User: The target is nicotinate ribosyltransferase: MSDQVFIGHDYFNAWYVDGALKESAKPDYLNIETLMTVFPDADVYWMDDDMYDELLNGDDYPVDLRDVPLDRMRKIQ
The starting minibinder is: SSSDERKMLIVKMLKIKMKIIQKKIDKLEKKLKDSGGEEEEEEEDDEGRELKKEIDNLKKQKKILSKMIDVLLD

Backbone model:
Amino acid sequence: MSDQVFIGHDYFNAWYVDGALKESAKPDYLNIETLMTVFPDADVYWMDDDMYDELLNGDDYPVDLRDVPLDRMRKIQ
Amino acid sequence: SSSDERKMLIVKMLKIKMKIIQKKIDKLEKKLKDSGGEEEEEEEDDEGRELKKEIDNLKKQKKILSKMIDVLLD
């Protein structure tokens, strides 16, 4: 079974599979609620505005999940 | 098994959503073609540019749903 992590934010969401970025998009296109329905066992994190600005600093989501500070985010699931 | 039954139901749901999105794409592409927005040498008006943007967004949504199916069945 693939390990999946969803990262949510108001502007841009991310979907990681086995530690690698599978997709990132606006919530309308990559909807966290839909992902949770399809993959109910996935870990889901939420990133506030300060973290979003700090992590991305105008860049895209990291390709490697190890570069995402999950321990500083709110775990929803 | 019940797990396989759940996966089959979810795949059906995702495929239905993809079909609905495709119907929207087809309708918008026809609207774009009917308005004469296919000429590349002419500057498009705001309506043609918005229409192409909406089509591209719908195509991206459909592609993401396809990726979910691929991962689910993997």

Model: Every structure and every effect on binding here is a computational judgment from a modelled interface, not a measurement.

User: What happens with R6→W, K60→H and K67→R in the binder?

Model: Predicted affinity is lower. R6 rests against target P40, whereas W6 only grazes target T37. H60 gains a hydrogen bond to target E23, and R67 keeps the lysine's contacts with target W15 and E23 while adding a hydrogen bond to the target's K22 backbone. The lost P40 contact may outweigh these additions. The starting design remains the parent.

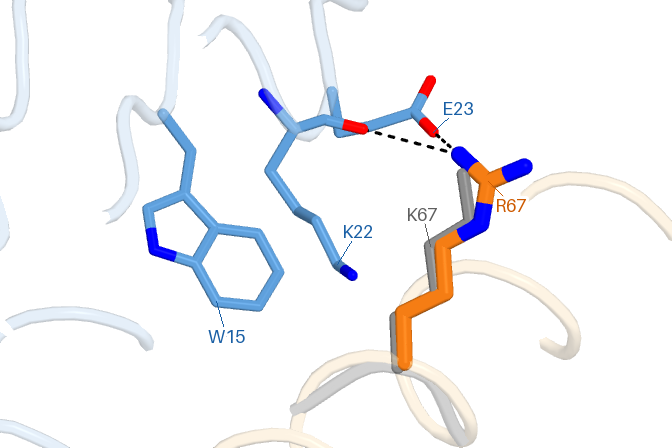
K67→R beside target W15, K22 and E23, with the old side chain gray, the new one orange and target residues blue. In every panel, a dashed line is a polar contact in that particular model; only those that persist from model to model count as bonds in the text.

User: What about N57→T, Q61→M and I64→Q?

Model: This variant is predicted to destabilize the complex greatly. All three positions still touch target Y29, but T57 lacks the asparagine's hydrogen bond to it, and Q64 gives up the isoleucine's contact with target L30. A polar amide is probably a poor partner for that leucine. The parent stays.

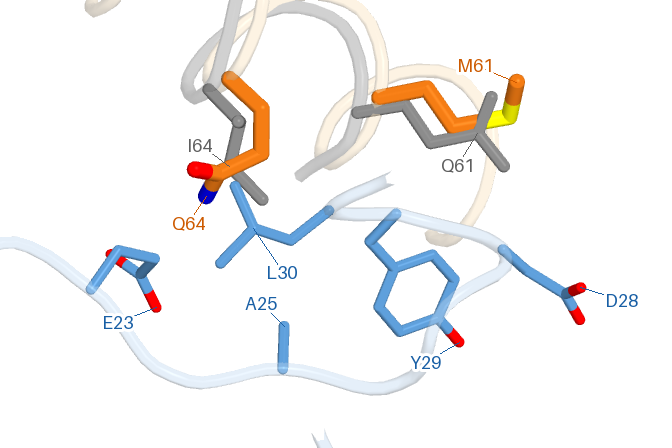
I64→Q and Q61→M near target E23, Y29 and L30.

User: And I10→L, M68→V and L72→V?

Model: That is a large predicted loss. L10 still meets target V38, but V72 and the unchanged binder L14 no longer do. M68 reaches target W15, T34, L35 and F39, while V68 keeps only the aromatic pair. Thinner hydrophobic packing around V38 is a plausible cause, and the changes are dropped.

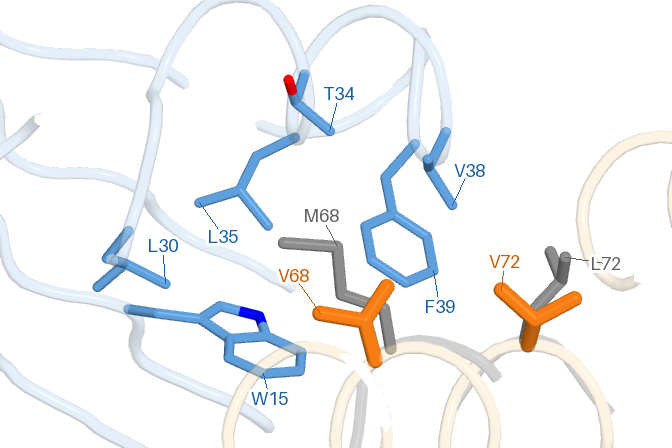
M68→V and L72→V among target W15, L35, V38 and F39.

User: How do R6→W, I10→W and I64→T fare?

Model: Predicted affinity is much lower, and the binder has no reliable placement, so its new contacts are unknown. In the parent, R6 meets target P40, I10 meets target V38, and I64 lies against target E23, Y29 and L30. Tryptophan may crowd position 10, while threonine offers less nonpolar surface at 64.

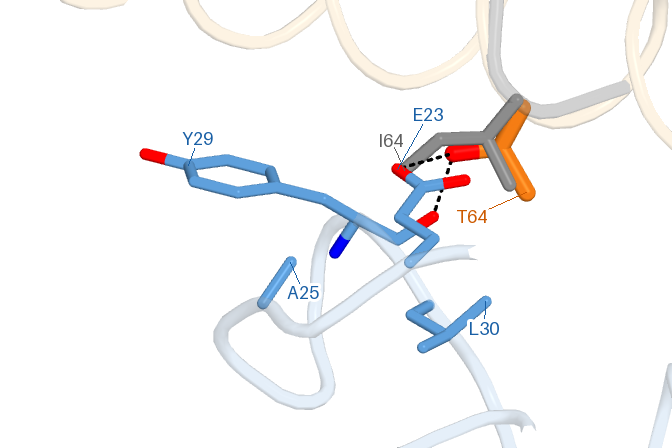
I64→T near target E23, Y29 and L30.

User: What do L14→K, N57→Q and L72→Q do?

Model: They are predicted to destabilize the complex severely, leaving no trustworthy arrangement. Both leucines cover target V38 in the parent, with L72 also touching target F39, and charged or polar replacements likely suit that greasy surface poorly. Q57 also replaces a hydrogen-bond partner of target Y29.

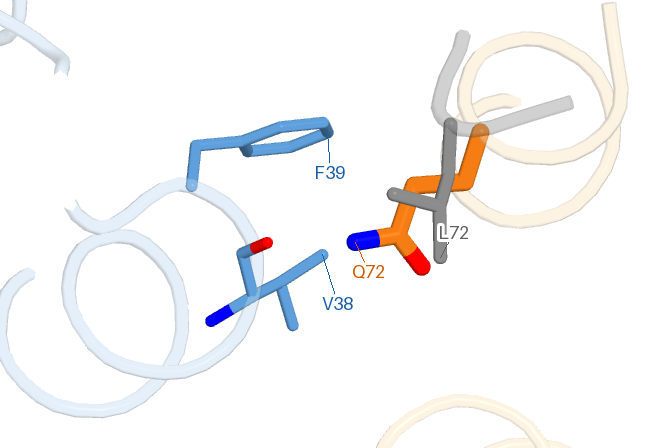
L72→Q by target V38 and F39, with the variant overlaid on the parent's pose.

User: What comes of M68→Q, L72→A and D74→F?

Model: A large predicted loss follows, and the docking becomes uncertain. M68 and L72 together cover the target's hydrophobic patch around V38 and F39, so making one polar and shortening the other probably strips too much from it. Binder D74 has no consistent target contact to lose.

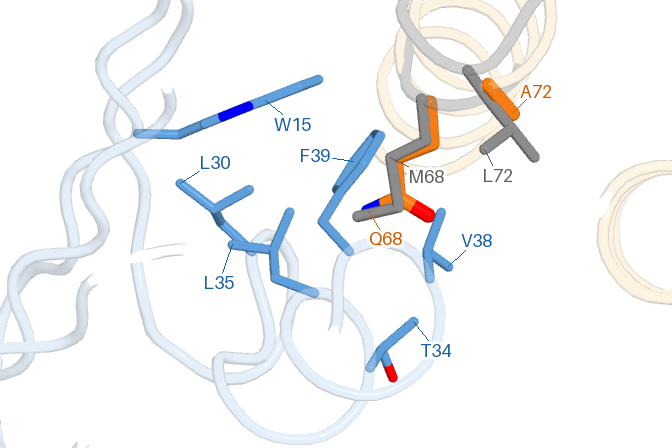
M68→Q and L72→A near target W15, V38 and F39, with the variant overlaid on the parent's pose.

User: And R6→W, I10→Y and I64→L?

Model: Predicted affinity falls sharply, with no dependable binding geometry. W6 still allows a defined complex in the first variant, which casts suspicion on the other changes. Tyrosine is much bulkier than the isoleucine beside target V38, and leucine branches differently from the one against target L30.

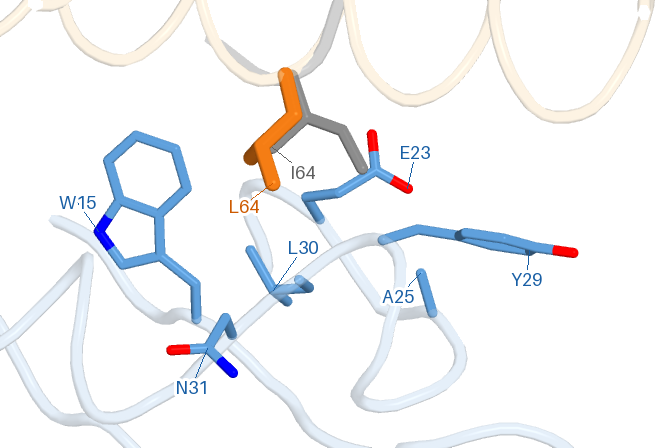
I64→L near target E23, Y29 and L30, with the variant overlaid on the parent's pose.

User: What about R6→Y, N57→F and M68→R?

Model: The predicted loss is large, and the model cannot settle where the binder sits. R68 would bring a charge to the methionine's place among target W15, L35 and F39, which is probably costly. F57 cannot hydrogen-bond to target Y29, and Y6 replaces the arginine against target P40. The parent is unchanged.

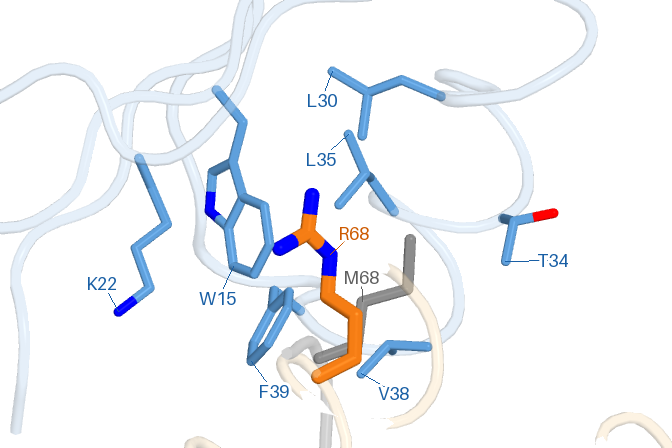
M68→R among target W15, L35 and F39, with the variant overlaid on the parent's pose.

User: How do I64→K, M68→Q and D74→N turn out?

Model: The variant is predicted to destabilize the complex strongly, and no credible placement emerges. I64 and M68 sit one turn apart on the binder's second helix, facing target L30, L35 and F39. Making both polar likely spoils that nonpolar face. Position 74 lies outside the parent's interface.

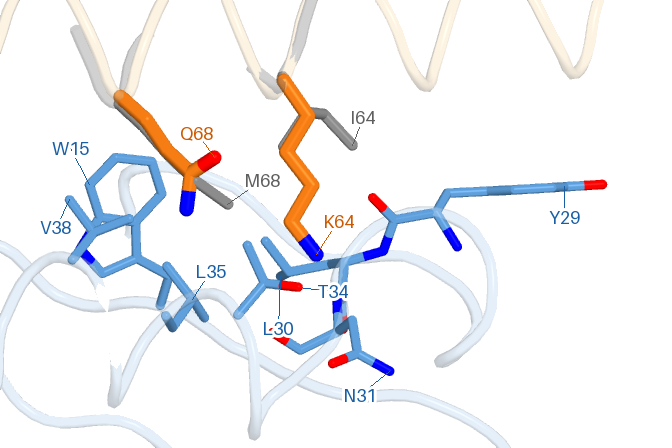
M68→Q and I64→K near target W15, L30 and L35, with the variant overlaid on the parent's pose.

User: What happens with I20→D, E29→K and M68→A?

Model: Predicted affinity is lower. A68 only skims target W15, L35 and F39, where methionine sits snugly. Binder positions 20 and 29 make no lasting target contact before or after, though aspartate could weaken the binder's first helix. The contacts alone cannot apportion the loss, and the parent stays.

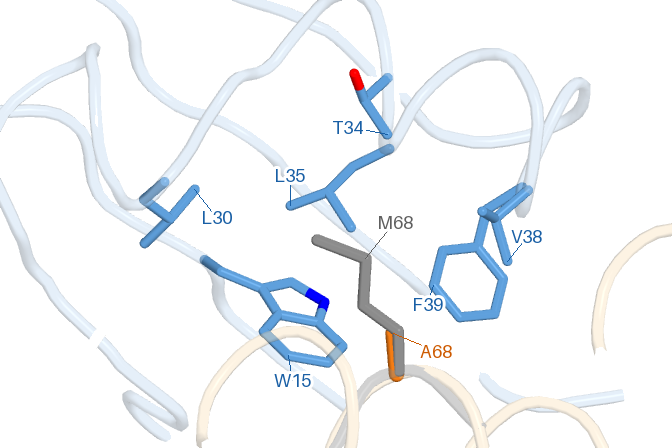
M68→A facing target W15, L35 and F39.

User: And N57→G, K63→R and M68→A?

Model: This variant is predicted to stabilize the complex. G57 loses the hydrogen bond to target Y29, A68 rests against target F39 alone, and position 63 stays out of contact. Binder I64 also leaves Y29. The additions come elsewhere: binder K17 meets target T34, and binder K60 forms a salt bridge with target E23 and a hydrogen bond to the target's S24 backbone.

Smaller side chains may let the helices settle differently. Since A68 also appears in the previous variant, its effect seems to depend on what accompanies it. All three changes carry forward into the new parent.

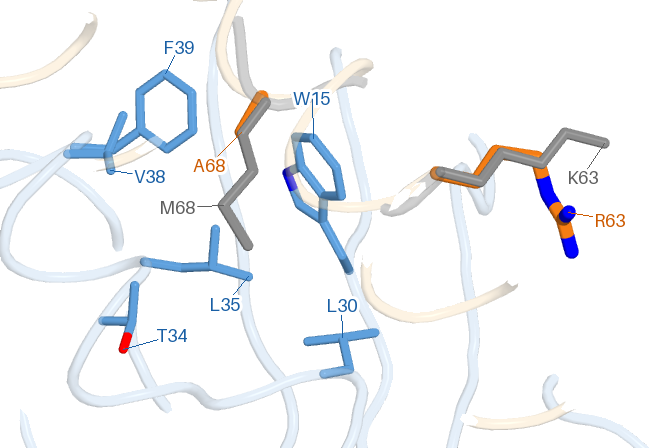
M68→A and K63→R, shown with target W15, T34, L35 and F39.

User: What do E54→H, K67→D and V71→I do to that parent?

Model: They give a predicted gain. E54 hardly reaches target Y29, whereas H54 lies against it and forms a hydrogen bond. D67 keeps contact with target W15 and switches the salt bridge from target E23 to target K22, though its negative charge sits close to E23. The larger I71 adds target V17 to the valine's contacts with W15 and F39.

Binder L58 also gains target Y29 and binder I64 gains target L35, while binder L72 loses F39. Broader packing plausibly helps, but no change is isolated. This variant becomes the parent.

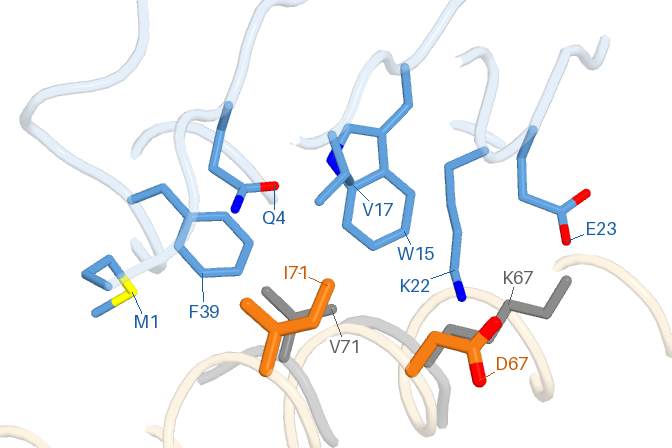
V71→I and K67→D near target W15, V17, K22, E23 and F39.

User: What about M13→L, L14→R and L72→F?

Model: Predicted affinity is far lower, and the binder's position is unresolved. M13 only brushes target T37 in the parent, but L14 and L72 both contact target V38. Arginine at 14 may be a poor match for that nonpolar neighbor, like the earlier lysine. The parent is retained.

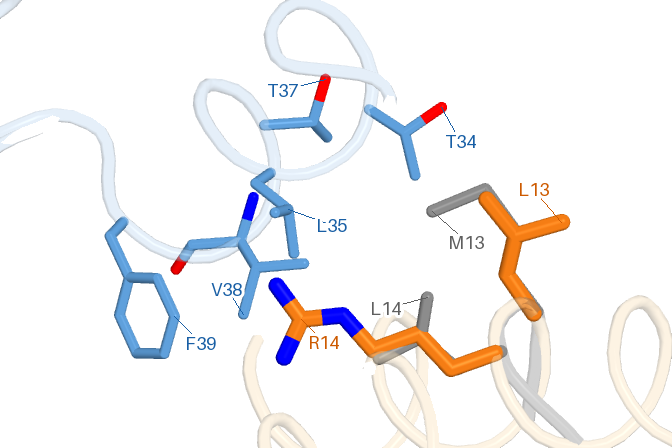
M13→L and L14→R near target T37 and V38, with the variant overlaid on the parent's pose.

User: And R6→P, H54→N and L72→F?

Model: The result is a predicted loss. The parent's R6 hydrogen-bonds to the target backbone at T37 and V38 and touches P40, all of which P6 gives up. N54 loses the hydrogen bond and most of its contact with target Y29, and binder I64 leaves target L35. F72 keeps target V38 and adds F39, so the weakened polar anchors look the likelier cause. None of the changes is kept.

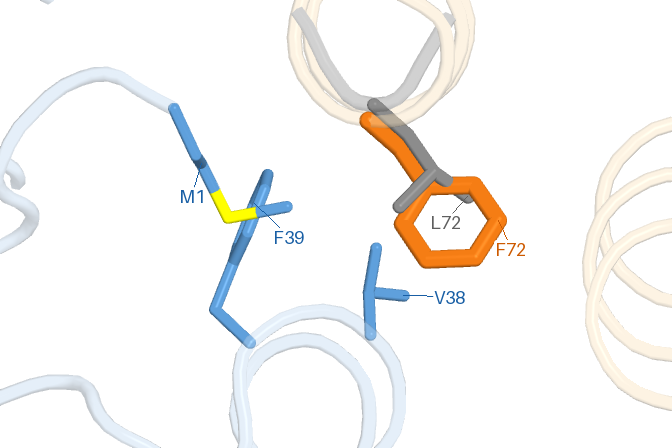
L72→F beside target V38 and F39.

User: How do I10→H, K60→N and Q61→V fare?

Model: They are predicted to destabilize the complex greatly, and the binder shifts. H10 trades packing on target V38 for a hydrogen bond to its backbone. N60 leaves the target's S24 backbone for Y29, and V61 moves from Y29 to target T34. Binder R63 and I64 find new partners, but R6 loses target T37 and P40, and H54 loses its hydrogen bond to Y29. The new contacts apparently fail to replace the old ones.

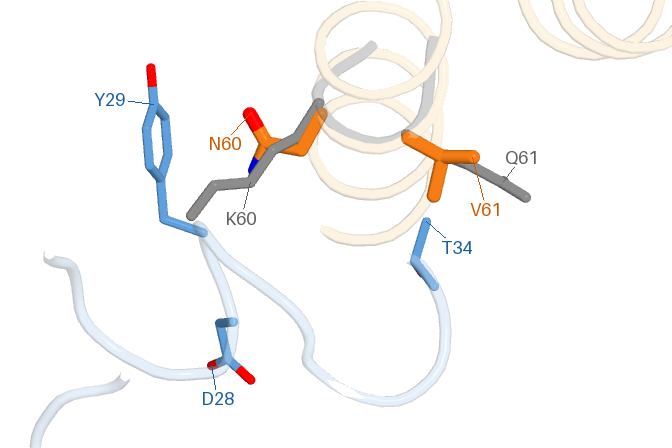
K60→N and Q61→V near target D28, Y29 and T34, with the parent overlaid on the new pose.

User: What comes of K17→R, K60→N and L65→D?

Model: Predicted affinity drops steeply, without a convincing docked structure. In the parent, K17 lies against target T34 and L65 just skirts it. Asparagine at 60 may be too short to reach the target's S24 backbone, and aspartate at 65 could disturb the binder's own helix packing.

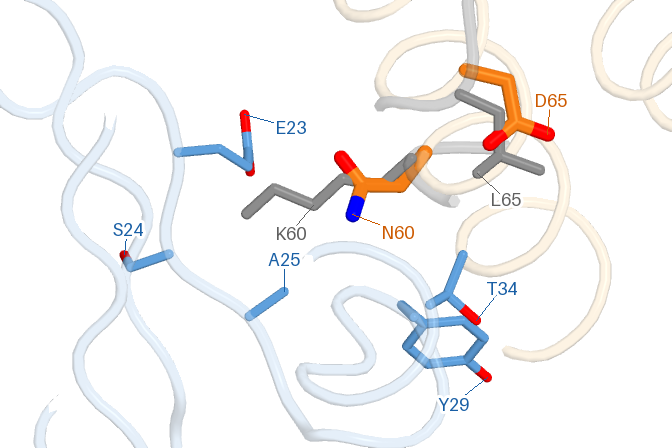
K60→N and L65→D near target S24, Y29 and T34.

User: What about R6→Y, K60→M and I64→F?

Model: This is a large predicted loss. Y6 keeps a hydrogen bond to the target's T37 backbone but loses V38 and P40. The methionine side chain at 60 cannot donate the lysine's hydrogen bond to target S24. F64 exchanges target W15 and L35 for A25 and Y29, suggesting that the ring fits differently from isoleucine. Binder L72 regains target F39, but the parent stays.

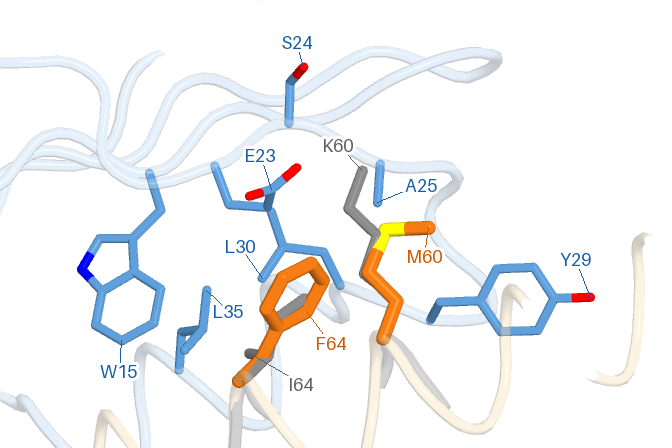
I64→F and K60→M near target W15, S24, A25, Y29 and L35.

User: And L14→M, D67→N and A68→P?

Model: The complex is predicted to be much less stable, with no well-defined arrangement. N67 removes the charge that pairs with target K22, and M14 alters the side chain against target V38. Proline at 68 would likely distort the helix just where it meets target F39.

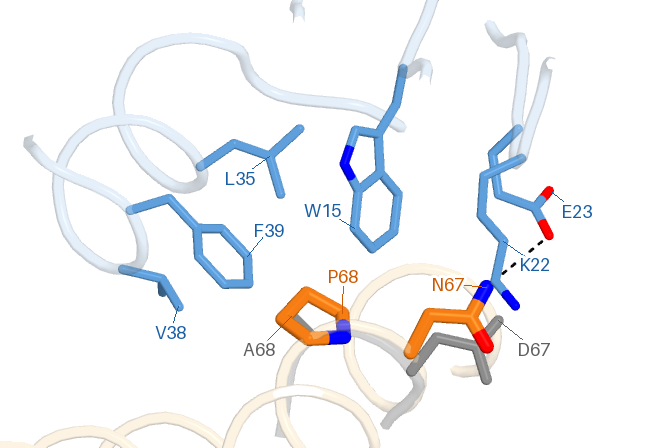
D67→N and A68→P near target W15, K22 and F39, with the variant overlaid on the parent's pose.

User: What happens with I10→T, I64→L and L65→N?

Model: Predicted affinity is much lower, and the binder cannot be placed reliably. T10 offers less nonpolar surface to target V38, and N65 makes a position near target T34 polar. Leucine may not reproduce the fit of I64 against target W15, L30 and L35, though it is never tested alone. The parent is kept.

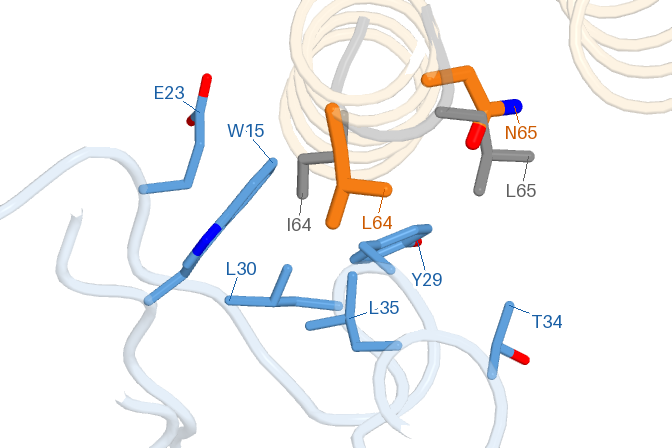
I64→L and L65→N near target W15, L30, T34 and L35.

User: Which design is best overall, and what does this target want?

Model: The best carries E54→H, N57→G, K63→R, K67→D, M68→A and V71→I. Its modelled interface is well defined, and its predicted affinity is much higher than the starting design's.

Its sequence is: SSSDERKMLIVKMLKIKMKIIQKKIDKLEKKLKDSGGEEEEEEEDDEGRELKKHIDGLKKQKRILSDAIDILLD

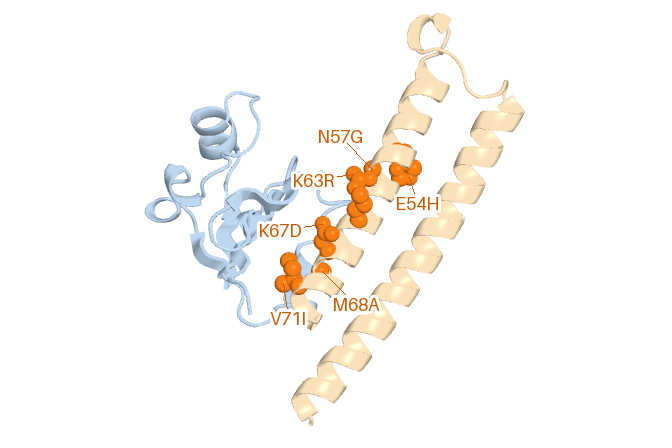
The whole final complex, with the target pale blue, the binder pale orange and side chains that differ from the start as orange spheres.

The predictions favor an aliphatic center: binder I10, L14 and L72 around target V38, I64 against target W15, L30 and L35, and I71 against target W15, V17 and F39. Position 68 can be as small as alanine beside F39, at least alongside G57 and R63.

Around that center, they favor side chains that can hydrogen-bond or pair charges. Binder R6 reaches the target backbone at T37 and V38, K60 reaches it at S24, and D67 pairs with target K22. Binder H54 hydrogen-bonds to target Y29, with L58 and Q61 alongside, and binder K17 rests on target T34.

They disfavor polar or charged residues in the hydrophobic center, proline in the contact helices, and replacing R6 or K60. Every variant that alters I10, L14 or I64 is a large predicted loss, even when the replacement is similar. Because changes always come in groups, these preferences are inferences from combinations.